The target is a WXG100 family type VII secretion target from Streptosporangiaceae.

Target sequence: MSPEPSDRAPDPRREELLRALAKVRAHAARLEAALDPAHAAFTGKAVWTGPTARAFIEELTGHRARLRTLTRRIVEELEGELRAIPENTARSSAAR

Starting minibinder sequence: SSIFLPGESPAEFAERLIKRPFLATIEIGEKLLKGIEKYVADPGSKVAPEQLAETAQAIADAVKAQEEPAGKELIKKYEALIEKIKAQ

Modelled complex:
């Protein structure tokens, strides 16, 4: 017993969201790594002392973490929207 | 309930969402610029100018990678700061 090909056709709105999600995920991956080179440049070549150096690295580290958290939340939000569109409703959606 | 703006397609919605991390990156870049300026202004700080310029350039590159017009002014500020650091 094989399903009809039309019964398995992807929902056009779901396909559009899947493409959008792929773009957002690629962007999020770049953003998650965005401050890694700055962190390495600041920490990797010389030992600095003093409260101003420590304050800056604490800020950089904190912002790096916040950016990663924000980007993860954006991806999760879009994934939630994708799950709200039924996978097998393309024919029903077209009839409406 | 709809989270789309009137007439907004799913592709347009996703592009709007992508701008949220970009705006956060601009805000972060502005805060880090002020941090570098404070560090440069601190008479007790000792740092190799080249290493500080490399750090500033790396942050500017992170903003530049977003390829958004709204980041252009901040990038110019970083470039001016880098030139100032290198001149010392």
């Amino acid at each position: 017993m094989s399903p009809e090909p039309s019964d398995r056709a992807p929902d056009p709105r779901r396909e559009e969201l899947l493409r959008a999600l792929a773009k957002v995920r690629a962007h999020a991956a770049r953003l998650e790594a965005a401050l890694d080179p700055a962190h390495a440049a600041f920490t990797g070549k010389a030992v600095w002392t003093g409260p101003t150096a420590r304050a800056f690295i604490e800020e950089l580290t904190g912002h790096r973490a916040r950016l990663r958290t924000l980007t993860r939340r954006i991806v999760e939000e879009l994934e939630g929207e994708l799950r709200a569109i039924p996978e097998n409703t393309a024919r029903s959606s077209a009839a409406r | 309930s709809s989270i789309f703006l009137p007439g907004e397609s799913p592709a347009e919605f996703a592009e709007r969402l992508i701008k949220r991390p970009f705006l956060a990156t601009i805000e972060i870049g502005e805060k880090l610029l002020k941090g570098i300026e404070k560090y440069v202004a601190d008479p007790g700080s000792k740092v190799a100018p080249e290493q500080l310029a490399e750090t500033a350039q790396a942050i500017a590159d992170a903003v530049k990678a977003q390829e958004e017009p709204a980041g252009k002014e901040l990038i110019k500020k970083y470039e001016a700061l880098i030139e100032k650091i290198k001149a010392q």

All structures and binding outcomes here are computed predictions, not experimental measurements.

## Trial 1: A58W

The effect of A58W on predicted target engagement is a large reduction from the starting design. A58, in the binder's second helix, fits against target P37 and A38. Tryptophan keeps only P37, and binder L32, Q51 and T55 also lose contacts. The site probably has too little room for so large a ring. A58 stays.

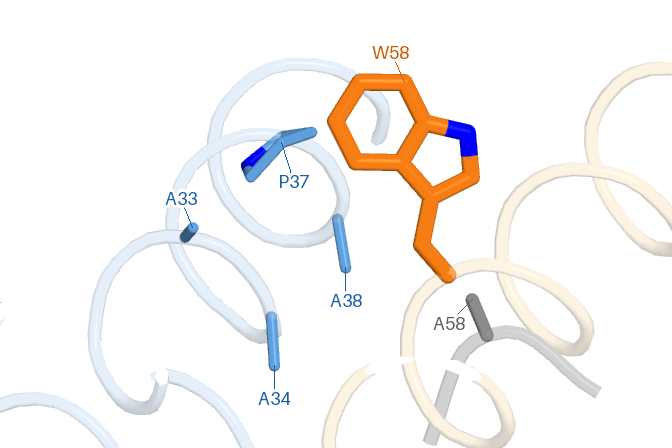
A58W beside target A34, P37 and A38, with the old side chain gray, the new one orange and target residues blue. In every panel, a dashed line is a polar contact in that particular model; the discussion ignores those that don't recur across predictions.

## Trial 2: L32E

After L32E, the predicted affinity is far lower. L32, in the binder's first helix, nestles among target F56, E59, L60 and H63. The glutamate variant cannot be placed reliably, so its contacts are unknown. Burying a negative charge among hydrophobic side chains and beside E59 is likely costly. L32 stays.

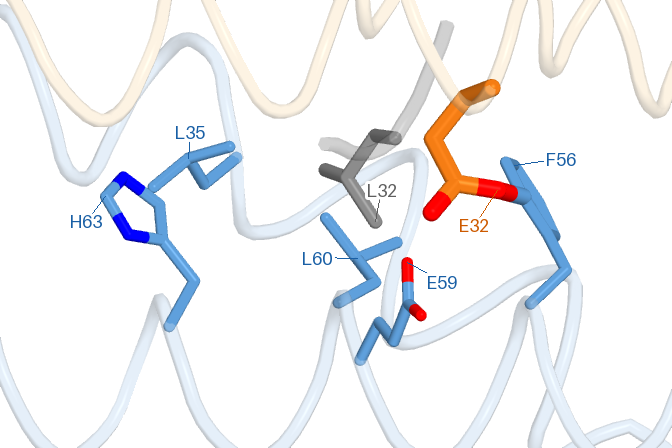
L32E with target F56, E59, L60 and H63.

## Trial 3: P10Y+A14Y

All told, the P10Y+A14Y variant is predicted to bind more weakly. Early in the first helix, binder position 10 trades target E16 and L17 for R13. Position 14 leaves target L78 for L17 and A20, hydrogen bonding to the L17 backbone. Binder I18 loses target H27, so the added bulk may shift the helix, though neither change can be blamed alone. Both are dropped.

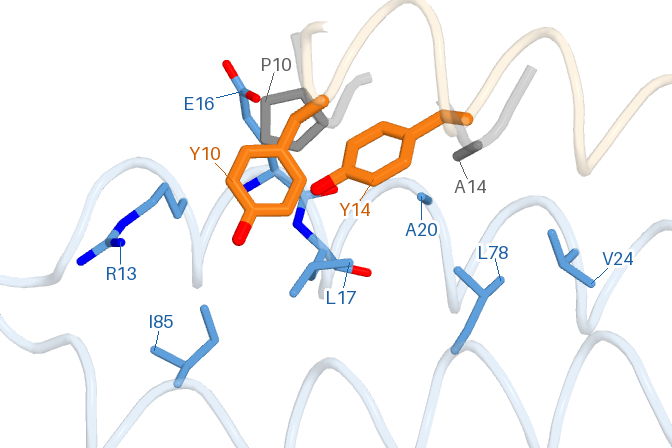
P10Y+A14Y with target R13, E16, L17, A20 and L78.

## Trial 4: I28T

Let's talk about I28T. It hurts predicted binding. Both side chains reach target H63 from the first helix, but threonine is smaller and more polar, and probably covers the histidine ring less well. Binder D42 and Q51 also lose packing. I28 stays.

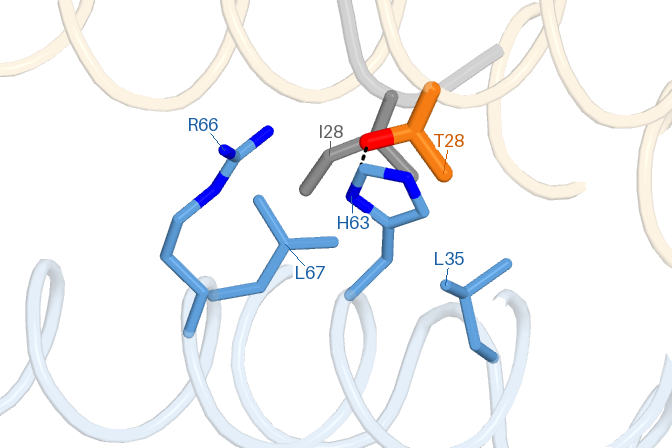
I28T with target L35, H63, R66 and L67.

## Trial 5: L17A

With L17A, predicted target engagement improves on the starting design. Binder L17, in the first helix, lies against target I74, E77 and L78, whereas alanine touches only I74. Binder I3 gains target E77, while binder R20 loses its salt bridge to that residue. The contacts, mostly losses, do not explain the gain; perhaps a small side chain lets the helix settle more comfortably. L17A is carried forward.

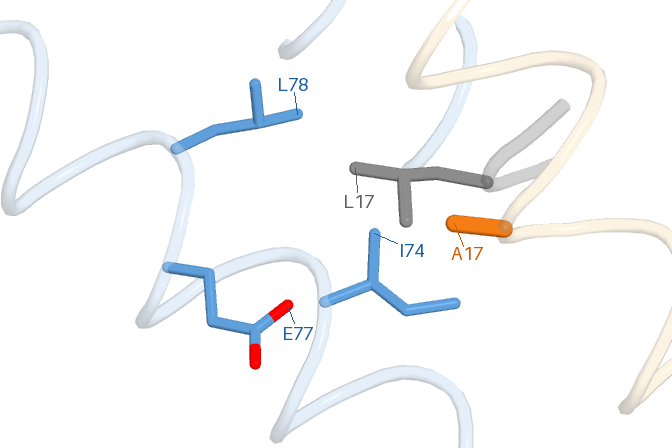
L17A with target I74, E77 and L78.

## Trial 6: P21M

After P21M, the predicted affinity is higher than that of the best design so far. Methionine keeps the proline's contacts with target L70, T71 and I74 and extends to A28 and L31. It probably fills the hydrophobic space between the target's helices, and removing a proline may also steady the binder's first helix. P21M is carried forward.

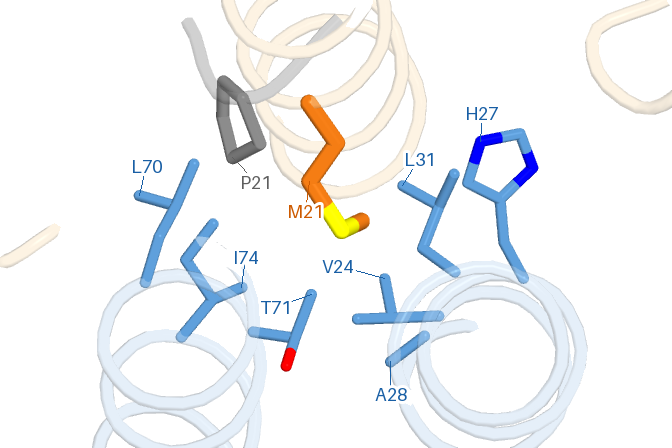
P21M with target A28, L31, L70, T71 and I74.

## Trial 7: Q51L

The Q51L variant is predicted to bind about as well as the best design so far. In the binder's second helix, glutamine rests on target A46, while leucine meets A41 and W48 instead. The new hydrophobic contacts seem to bring no net benefit. Q51 stays.

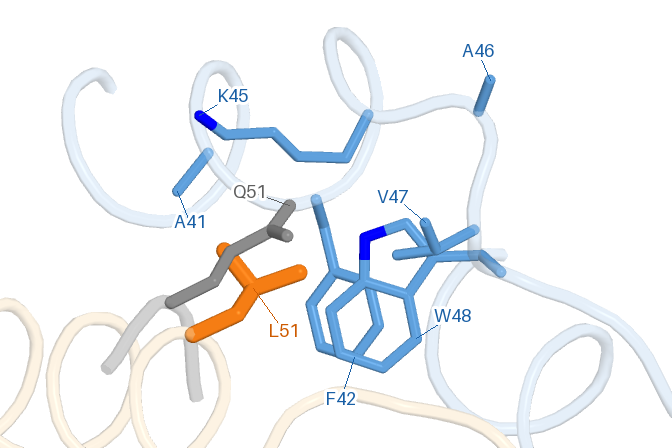
Q51L with target A41, A46 and W48.

## Trial 8: S1R+G35V

Now consider S1R+G35V. The pair hurts predicted binding. At the binder's N-terminus, serine grazes target E81, and arginine finds no lasting partner. In the first helix, valine presses on target F56, which glycine only brushes. Binder Y39 gains hydrogen bonds to the target backbone, but binder D42 loses its hydrogen bond to target T52. Crowding by valine is plausible, though the changes are not tested separately. Neither is kept.

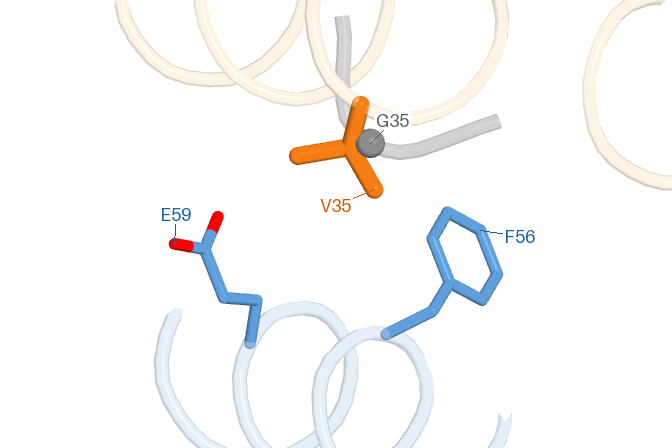
G35V with target F56 and E59.

## Trial 9: I18Q

With I18Q, predicted target engagement is comparable to that of the best design so far. From the first helix, isoleucine contacts target K23 and H27, and glutamine retains only H27. These polar neighbours may be why a polar side chain is tolerated. I18 stays.

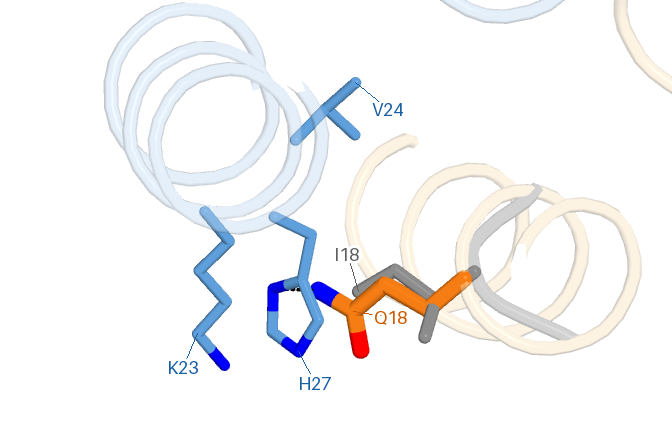
I18Q with target K23, V24 and H27.

## Trial 10: K38N

After K38N, the predicted affinity is about the same. Late in the first helix, lysine and asparagine both just skim target T52, so the charge appears to matter little. K38 stays.

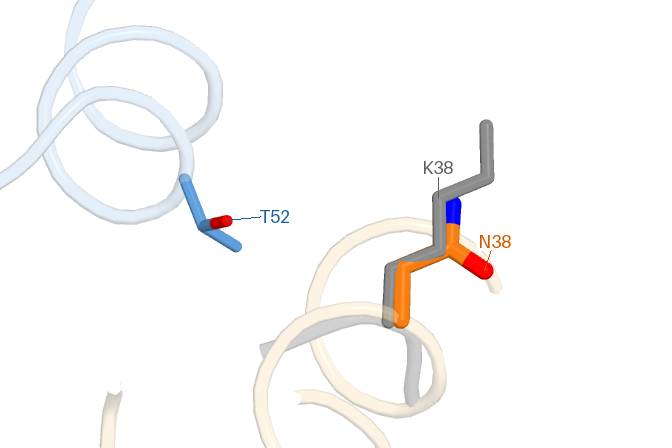
K38N with target T52.

## Trial 11: F22K

All told, the F22K variant is predicted to bind more strongly. In the best design so far, F22 in the first helix has no stable contact with the target, whereas lysine lies against target H27. Binder P10 also gains target R13, and binder K31 gains target H63. A flexible chain may reach the histidine more easily than a rigid ring, while leaving its charge in water. F22K is carried forward.

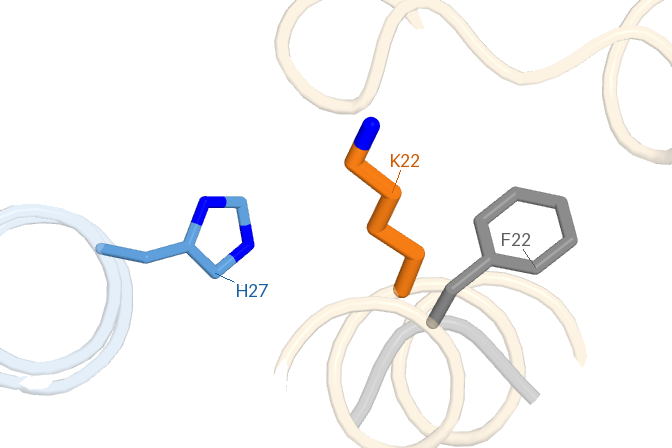
F22K with target H27.

## Trial 12: K38I

Let's talk about K38I. It leaves predicted binding essentially unchanged. Isoleucine, like lysine, hardly reaches target T52. Charged, polar and hydrophobic residues fare alike here, suggesting that binder position 38 is peripheral. K38 stays.

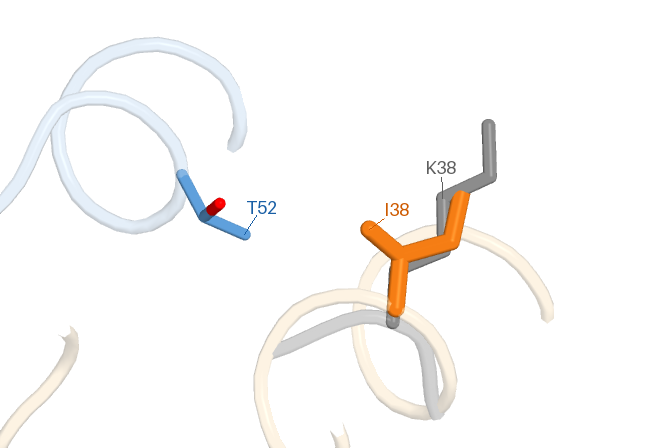
K38I with target T52.

## Trial 13: L52Y

With L52Y, predicted target engagement is comparable to that of the best design so far. Leucine, in the second helix, touches target W48, but tyrosine holds no consistent contact. Neighbouring binder Q51 gains packing against target F42 and a hydrogen bond to its backbone, which may offset the loss. L52 stays.

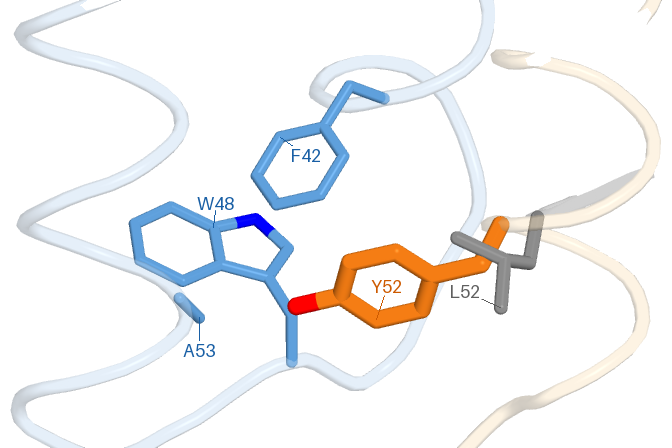
L52Y with target F42, W48 and A53.

## Trial 14: P10K

After P10K, the predicted affinity is about the same. Lysine keeps the proline's contacts with target E16 and L17 but loses R13. Although its charge complements E16, no salt bridge appears. Proline seems inessential here, but with nothing gained, P10 stays.

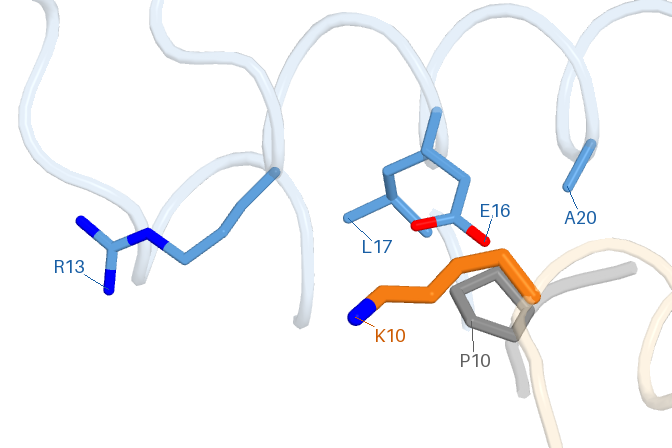
P10K with target R13, E16 and L17.

## Trial 15: T25M+Y39I

All told, the T25M+Y39I variant is predicted to bind more strongly. Both positions lie in the first helix. Methionine keeps the threonine's contact with target L31 and adds L35. Isoleucine keeps target T52 and A53, and exchanges W48 for F42 and F56. In the following binder loop, K46 forms a backbone-to-backbone hydrogen bond with target T49, and V47 meets target F42. Better hydrophobic packing is a likely reason, but the credit cannot be divided. Both changes are carried forward.

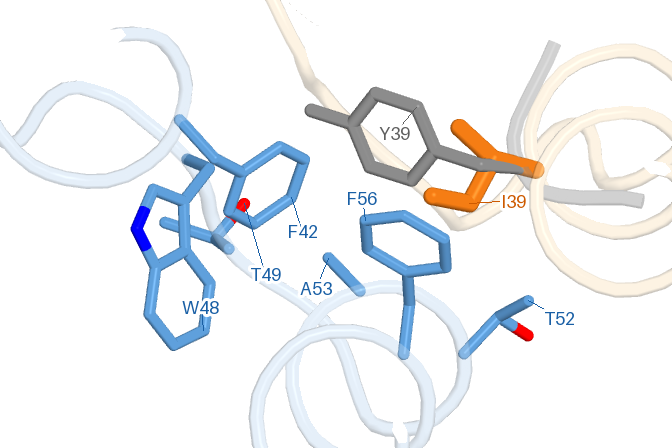
Y39I with target F42, W48, T52, A53 and F56.

## Trial 16: I39M

Now consider I39M. It makes little difference to predicted binding. Methionine touches target F42, T52, A53 and F56 just as isoleucine does, suggesting that this patch accepts either hydrophobic shape. Binder E27 gains a salt bridge to target R66, perhaps offset by the positive binder K31 coming close to the same arginine. I39 stays.

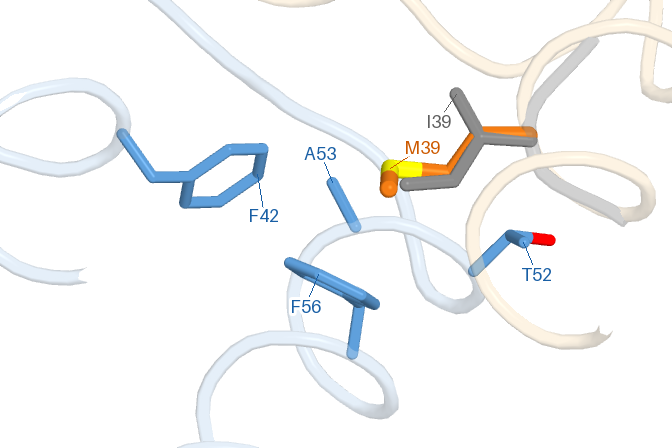
I39M with target F42, T52, A53 and F56.

## The best design

The best design overall carries L17A+P21M+F22K+T25M+Y39I. It is predicted to bind far better than the start, and its interface is modelled with confidence.

Final sequence: SSIFLPGESPAEFAERAIKRMKLAMIEIGEKLLKGIEKIVADPGSKVAPEQLAETAQAIADAVKAQEEPAGKELIKKYEALIEKIKAQ

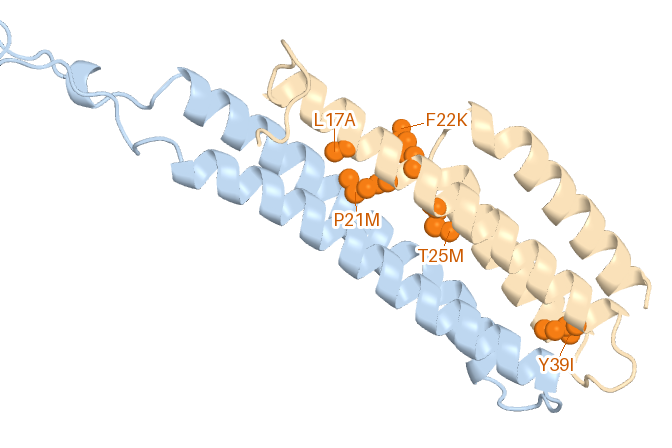
The whole final complex, with the target pale blue, the binder pale orange and side chains that differ from the start as orange spheres.

## What this target wants

The predictions favor a hydrophobic stripe along the binder's first helix. M21 spans target A28, L31, T71 and I74; I28 meets target H63 and L67; and L32 sits against target F56, L60 and H63. Methionine at binder position 25 and isoleucine at 39, favored as a pair, extend the stripe over target L35 and F42. Methionine serves about equally at 39.

Beside this stripe, the predictions prefer alanine to the larger residues tried at binder positions 17 and 58, and lysine to phenylalanine at 22, next to target H27. Binder positions 10, 18, 38, 51 and 52 tolerate the single changes tried without benefiting from them.

Above all, the predictions argue against a negative charge at binder position 32 and a bulky ring at 58. They also disfavor a small polar residue at 28 and the pairs P10Y+A14Y and S1R+G35V. The favored binder has long hydrophobic side chains where the target offers room, and small ones where the helices appear to pass close together.